# Fitting a minibinder to the helices of GreA

The surface this binder covers on GreA, a transcription elongation factor from Azorhizobium caulinodans, is mostly helical. Alanines and leucines form a nonpolar strip bordered by glutamates and arginines, with a loop at one end.

The target sequence: MEKIPMTGAGFVALEEELRFRQQVERPRIISAISEARAHGDLSENAEYHAAKELQSLNEGRIAELEDKISRAEVIDVSKLSGDIVKFGATVTLVDEDTEEERVWQIVGDSEADAKAGRISISSPVARALIGKKKGSSVEVVTPKGARSFEIVEVRWA

The starting 66-residue minibinder: SKKEKIIARLLLILFKEIKFGGKSFSPAQKKRYKNAIKKVSKLIPKNTEKGKEFQKLVDILLELLQ

Folding the sequences together gives this model.
Amino acid sequence: MEKIPMTGAGFVALEEELRFRQQVERPRIISAISEARAHGDLSENAEYHAAKELQSLNEGRIAELEDKISRAEVIDVSKLSGDIVKFGATVTLVDEDTEEERVWQIVGDSEADAKAGRISISSPVARALIGKKKGSSVEVVTPKGARSFEIVEVRWA
Amino acid sequence: SKKEKIIARLLLILFKEIKFGGKSFSPAQKKRYKNAIKKVSKLIPKNTEKGKEFQKLVDILLELLQ
Repeated sequence: MEKIPMTGAGFVALEEELRFRQQVERPRIISAISEARAHGDLSENAEYHAAKELQSLNEGRIAELEDKISRAEVIDVSKLSGDIVKFGATVTLVDEDTEEERVWQIVGDSEADAKAGRISISSPVARALIGKKKGSSVEVVTPKGARSFEIVEVRWA
Repeated sequence: SKKEKIIARLLLILFKEIKFGGKSFSPAQKKRYKNAIKKVSKLIPKNTEKGKEFQKLVDILLELLQ
């Protein structure tokens, strides 16, 4: 079984969603299906089928979450150190042309959120950063062309 | 009405699921949610105040999936 790297925070978030879907959404959907069936012939046809669709979505997501949790290799970022960029690192980058600063944490696919400053370990940017040392220059190819960044800080937290 | 109550419940279920986990949905999952929203949207009466409210929620759900 192939393991999926994940931060402690990311693992907790997956567990919270799983519990929500099992304990809150699943009963709520079952109740909606029952209610749709109880309210007459027309309701049984269209509303029932819509409720069954939502059941399929929720059960599919539950199965996906269970698989991700079972495959998770939880990495305690607080115990990591060093100047070399690895999974879980928070990296401060400076664009070598504009001098604009960016702060990104390299995280698992399931916990990536660009707006929150978390990038997936599998992303082109993260792949370019992994293995590089503080002070290194990194080139990332974007749709608008290559951009160069300097790694000015690597931290763990 | 009873129909409106069912529609409201289905839309609320979708809203909470998308808000809770929508950021981590794959493109395929986003498409499945969009199709489910569309299916529920077809239940919405077009010419009532409640139907107009439901349609606004549908628009919010679709925006959250972007």

Each variant is built on the parent sequence, meaning the best design so far. All structures and outcomes here are computed rather than measured, and real binding may differ.

## 1. I6L/K23P/K39M

Binder Ile6 rests against target Glu35, Ala36, His39 and Glu47, while Lys23 and Lys39 form salt bridges with target Asp113 and Glu53. After I6L/K23P/K39M, how does the binder compare with the parent sequence?

It is predicted to bind comparably, so the edits are dropped. Leu6 reaches target Ala32 but leaves Glu35 and His39. Pro23 lies against target Asp113, and Met39 against target His49 and Glu53. The new packing may roughly repay the lost salt bridges.

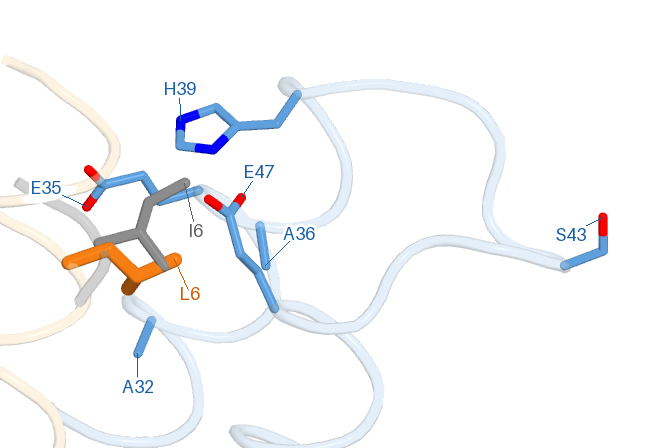
I6L near target Ala32, Ala36 and Glu47, with the old side chain gray, the new one orange and target residues blue. Throughout, dashed lines are the polar contacts of just the one model drawn; the text counts only contacts that most of the models share.

## 2. R9Q/E17L/L43A

Binder Arg9 hydrogen-bonds to target Ser31 and pairs with Glu35. Binder Glu17 pairs with target Arg21, and Leu43 covers target Ala46 and Glu47. Is it true that R9Q/E17L/L43A changes binding very little?

No, predicted binding deteriorates, and the parent sequence stays. Gln9 only grazes the target, Leu17 meets target Arg21, Leu57 and Asn58, and Ala43 keeps its neighbours. Losing the first helix's salt bridges is a plausible cause.

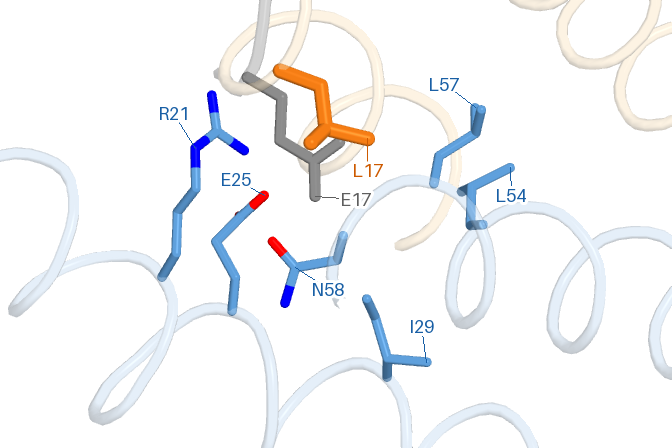
E17L among target Arg21, Glu25, Leu57 and Asn58.

## 3. I6L/R9K/K23P

Binder Ile6 sits by target Ala36 and His39, Arg9 holds target Ser31 and Glu35, and Lys23 pairs with target Asp113. Is binding preserved, improved or reduced by I6L/R9K/K23P?

It is slightly improved in the prediction, and the edits carry forward. Leu6 and Lys9 both reach target Ala32, with lysine retaining arginine's polar bonds, and Pro23 rests on target Asp113. The advantage over variant 1 presumably comes from adding Lys9, keeping Lys39, or both.

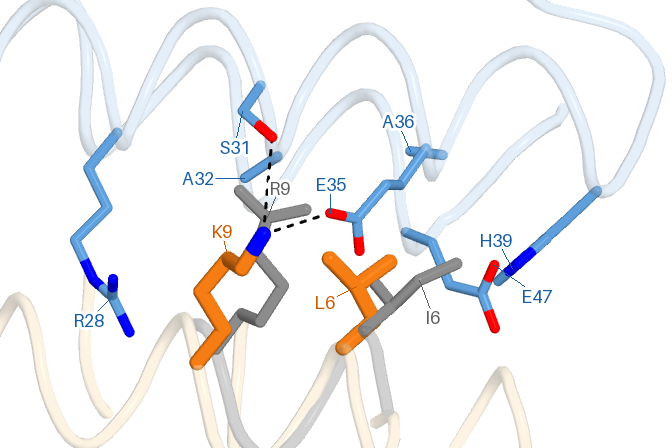
I6L and R9K beside target Ser31, Ala32, Glu35 and His39.

## 4. L6A/K9L/F20Y

Binder Leu6 nestles among target Ala32, Ala36, His39 and Glu47, and Lys9 bonds to target Ser31 and Glu35. Binder Phe20 touches target Glu16, Glu17 and Phe20. At a best estimate, does L6A/K9L/F20Y strengthen, weaken or preserve binding?

It greatly weakens predicted binding and is discarded. Tyr20 keeps the same neighbours, but Ala6 hardly reaches the target, and Leu9 packs without polar bonds. An underfilled site and a missing salt bridge probably both contribute.

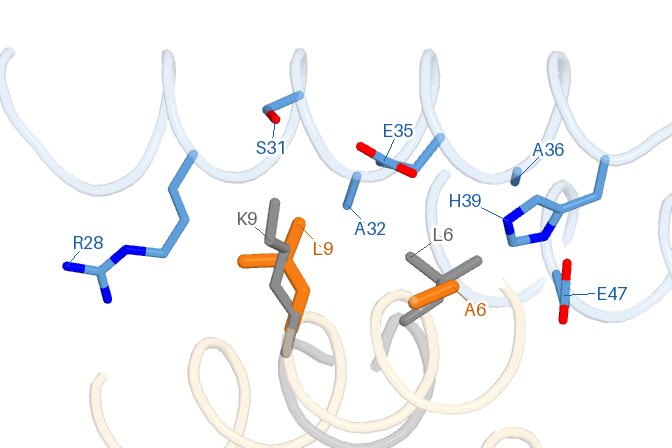
K9L and L6A facing target Ser31, Ala32, Glu35 and Glu47.

## 5. E17S/F20A/G21A

Binder Glu17 pairs with target Arg21 but lies near the similarly charged Glu25. Binder Phe20 covers target Glu16, Glu17 and Phe20, while Gly21 skims target Glu17 and Arg61. Would E17S/F20A/G21A make a poorer binder?

No, the model predicts a slightly better one, which becomes the parent sequence. Ser17 hydrogen-bonds to target Arg21 and Glu25, Ala20 still touches target Phe20, and Ala21 makes only light contact. Relief of charge repulsion may help, though serine is not tested alone.

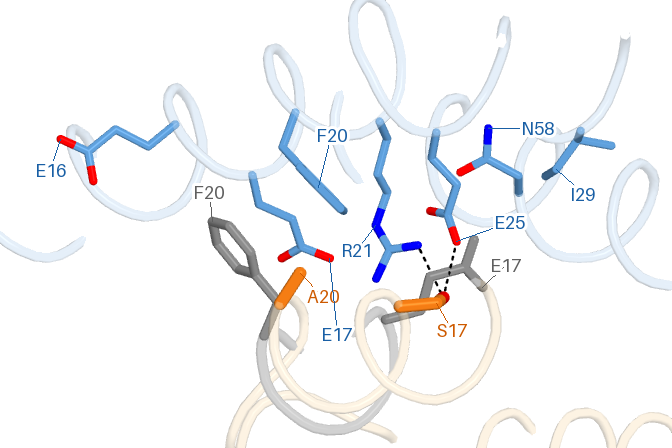
E17S and F20A opposite target Phe20, Arg21 and Glu25.

## 6. L10M/L12N/F25M/K39M

Binder Leu10 contacts target Ala51 and Leu54, and Lys39 pairs with target Glu53. Binder Leu12 and Phe25 have no consistent partners on GreA. Is the L10M/L12N/F25M/K39M variant a stronger binder than the parent sequence?

Yes, slightly stronger as modelled, and it is kept. Met10 adds target Ala50, Met39 spreads over target His49, Ala50 and Glu53, and Asn12 hydrogen-bonds to target Arg28. Met25 stays unengaged. Flexible methionines may suit the shallow surface that alanines leave on a helix.

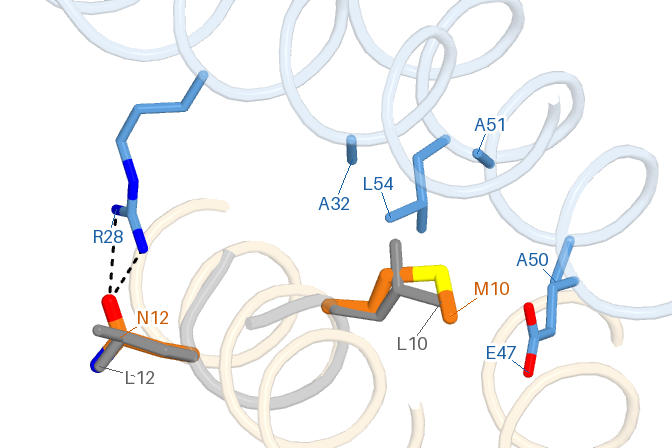
L10M and L12N with target Arg28, Ala50, Ala51 and Leu54.

## 7. L14F/P23Y/R32W/L43S

Binder Leu14 touches target Leu54, Pro23 meets target Asp113, Arg32 hydrogen-bonds to target Ser56, and Leu43 covers target Ala46 and Glu47. How does binding compare after L14F/P23Y/R32W/L43S?

It is predicted to be far worse, so nothing carries forward. The aromatic rings all find contacts, but Trp32 lacks arginine's hydrogen bond, and Ser43 bonds to target Glu47 while leaving Ala46. Binder Met10 also loses target Leu54, suggesting that added bulk disturbs the central fit.

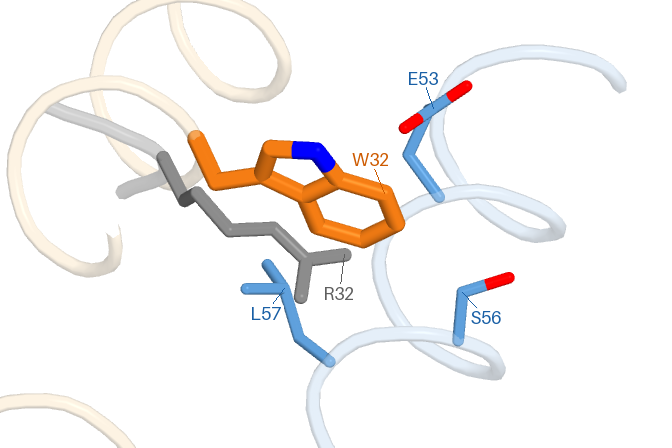
R32W beside target Glu53, Ser56 and Leu57.

## 8. I13W/L14M/K16H/R32L

Binder Ile13 and Leu14 share target Leu54, Lys16 sits near the similarly charged target Arg28, and Arg32 engages target Ser56 and Leu57. Is it true that I13W/L14M/K16H/R32L makes little difference to binding?

It is, according to the prediction, and the parent sequence stands. Trp13 packs broadly and hydrogen-bonds to target Glu25, Met14 and Leu32 retain nonpolar contacts, and His16 merely brushes the surface. Lost hydrogen bonds to target Arg28, Ser31 and Ser56 may cancel any gain.

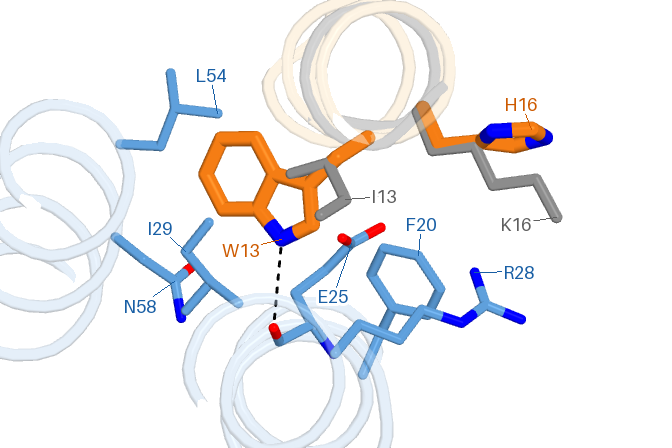
I13W and K16H near target Phe20, Glu25, Ile29 and Leu54.

## 9. S17E/P23R/L43Y

Binder Ser17 hydrogen-bonds to target Arg21, Pro23 rests on target Asp113, and Leu43 lies over target Ala46 and Glu47. Does S17E/P23R/L43Y leave binding preserved, improved or reduced?

Predicted binding is sharply reduced, and the variant is set aside. The model cannot place this binder reliably, so its contacts offer no explanation.

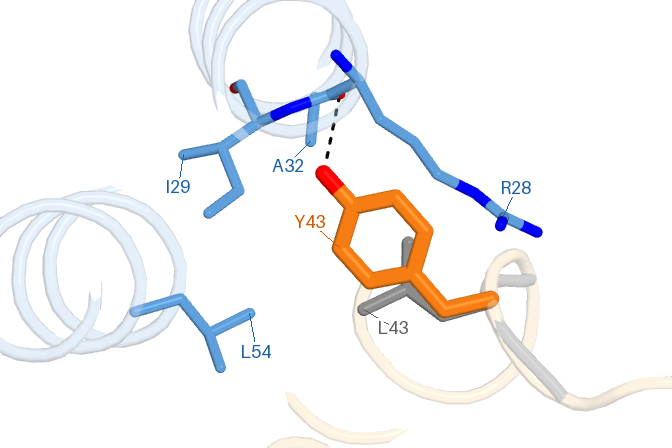
L43Y, with the old binder laid onto the new pose, near target Arg28, Ile29, Ala32 and Leu54.

## 10. S17E/A20F/Y33F

Binder Ser17 bonds to target Arg21, Ala20 touches target Glu17 and Phe20, and Tyr33 leans on target Leu57. Would you expect S17E/A20F/Y33F to strengthen, weaken or preserve binding?

It preserves binding by the computed estimate and is not adopted. Binder Glu17 regains its salt bridge to target Arg21, and both phenylalanines keep their predecessors' partners. Glutamate thus seems tolerable in this setting, where no close approach to target Glu25 appears.

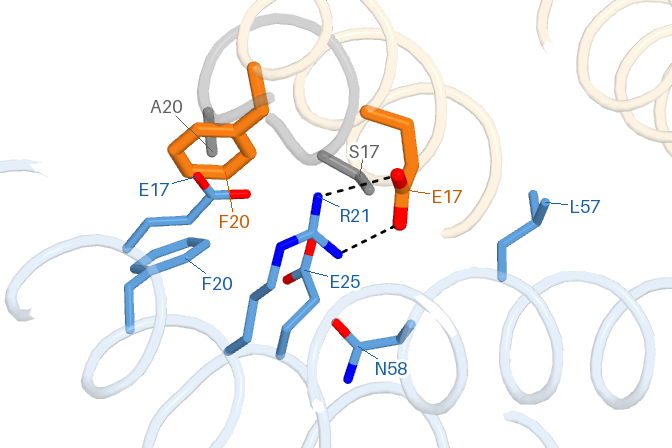
A20F and S17E facing target Glu17, Phe20, Arg21 and Glu25.

## 11. P27E/Q29A/F54D

Binder Gln29 hydrogen-bonds to target Glu64, while Pro27 and Phe54, in the binder's second and third helices, make no lasting contact. Suppose P27E/Q29A/F54D were present: would the binder be poorer?

No, it is predicted to be slightly better, and it becomes the parent sequence. None of the new residues steadily touches GreA, so the contacts do not explain the gain.

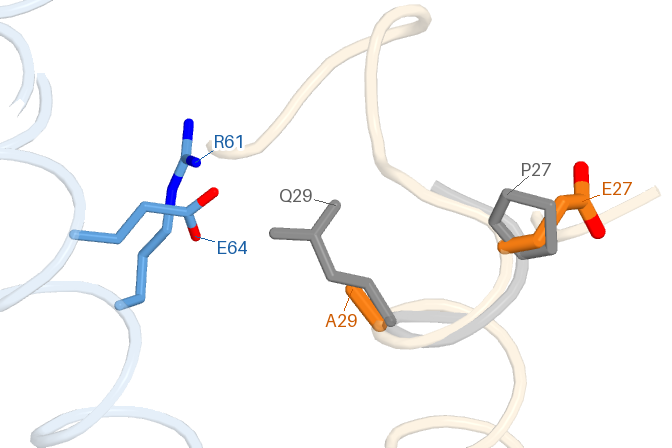
Q29A and P27E with target Arg61 and Glu64.

## 12. K3Y/M10F/S17N

Binder Lys3 grazes target His39 and Glu47, Met10 covers target Ala50, Ala51 and Leu54, and Ser17 bonds to target Arg21. Is K3Y/M10F/S17N a stronger binder than the parent sequence?

No, it is predicted to be much weaker and is dropped. No trustworthy arrangement of the complex emerges. A rigid ring at binder position 10 might fit poorly against the alanines, but that is conjecture.

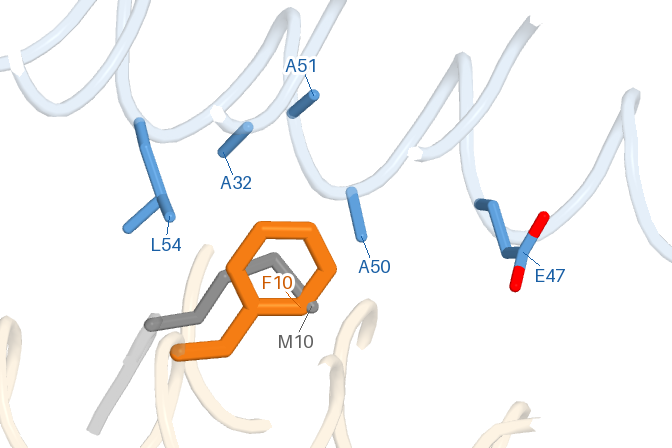
M10F near target Ala50, Ala51 and Leu54.

## 13. L6I/P23K/M39K

Binder Leu6 contacts target Ala32, Glu35, Ala36, His39 and Glu47. Pro23 meets target Asp113, and Met39 spans target His49, Ala50 and Glu53. How does binding compare once L6I/P23K/M39K restores the starting residues?

It is worse in the model, so the parent sequence remains. Ile6 keeps only target Glu35 and Glu47, Lys23 approaches the positive target Lys115, and Lys39 trades packing for a salt bridge to target Glu53. Sparser packing and repulsion may outweigh that bridge.

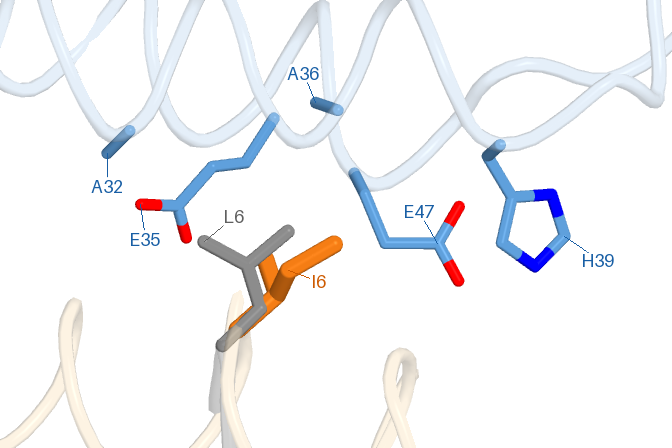
L6I among target Ala32, Glu35, Ala36, His39 and Glu47.

## 14. L6I/N12L/S17E

Binder Leu6 fits between target Ala32, His39 and Glu47, while Asn12 and Ser17 hydrogen-bond to target Arg28 and Arg21. Is it true that L6I/N12L/S17E hardly alters binding?

No, computed binding deteriorates greatly, and the edits are discarded. Ile6 loses target Ala32 and His39, and Leu12 cannot supply asparagine's hydrogen bond. Binder Glu17 pairs with target Arg21 but sits close to Glu25. These costs probably add up.

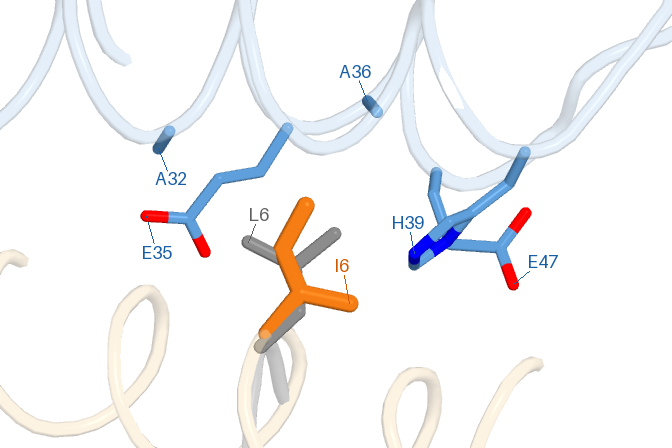
L6I beside target Ala32, Glu35, Ala36 and His39.

## 15. L6I/K9R/K16I/S17E

Binder Leu6 and Lys9 share target Ala32 and Glu35, Lys16 lies near target Arg28, and Ser17 bonds to target Arg21. Is binding preserved, improved or reduced after L6I/K9R/K16I/S17E?

It is greatly reduced in the prediction, and the parent sequence is retained. Arg9 keeps lysine's contacts and Ile16 reaches target Phe20. However, Ile6 holds only target Glu35 and His39, and binder Glu17 again approaches target Glu25. As in variant 14, these two edits are the likely liabilities, though neither is isolated.

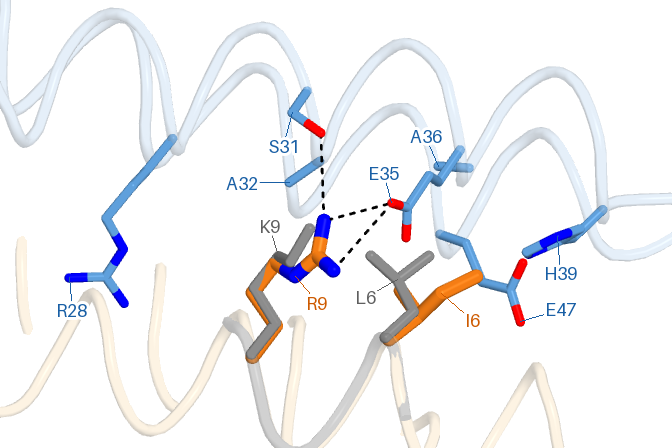
L6I and K9R with target Ser31, Ala32, Glu35 and His39.

## What GreA wants from a binder

The best design is variant 11, which accumulates the edits of variants 3, 5 and 6 along with its own. Each step is slight, yet together they give far better predicted binding than the start, with a confidently modelled interface.

Its sequence: SKKEKLIAKMLNILFKSIKAAGPSMSEAAKKRYKNAIKMVSKLIPKNTEKGKEDQKLVDILLELLQ

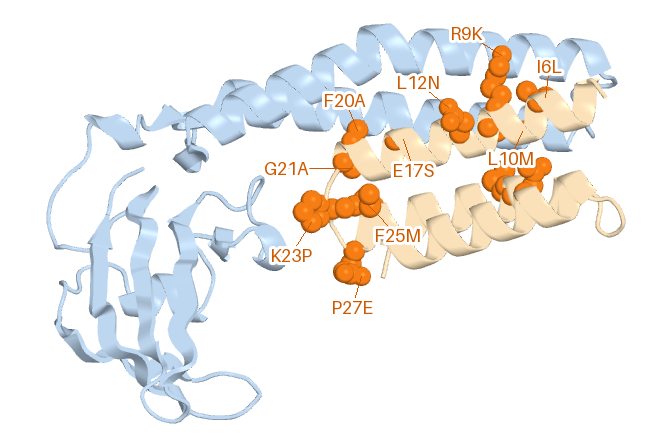
The final complex, with the target pale blue, the binder pale orange and side chains that differ from the start as orange spheres.

The predictions favor a nonpolar, nonaromatic ridge on the binder's first helix. Leu6 fits among target Ala32, Ala36, His39 and Glu47, while Met10, Ile13 and Leu14 gather around target Leu54. From the second helix, Tyr33, Met39 and Leu43 cover target Leu57, Ala50 and Ala46, respectively.

Along the edges, they favor matched polar partners: Lys9 for target Ser31 and Glu35, Asn12 for target Arg28, Ser17 for target Arg21, and Arg32 for target Glu53 and Ser56. In the binder's loop, Pro23 and Ser24 meet target Asp113 and Ser110.

Because the edits come in groups, the cautions are inferences. The predictions argue against alanine or a return to isoleucine at binder position 6, removing the positive charge at 9, replacing Leu43, and placing glutamate at 17 where it crowds target Glu25. New aromatic rings are sometimes tolerated, as at binder positions 13 and 20, but no variant that adds one improves predicted binding.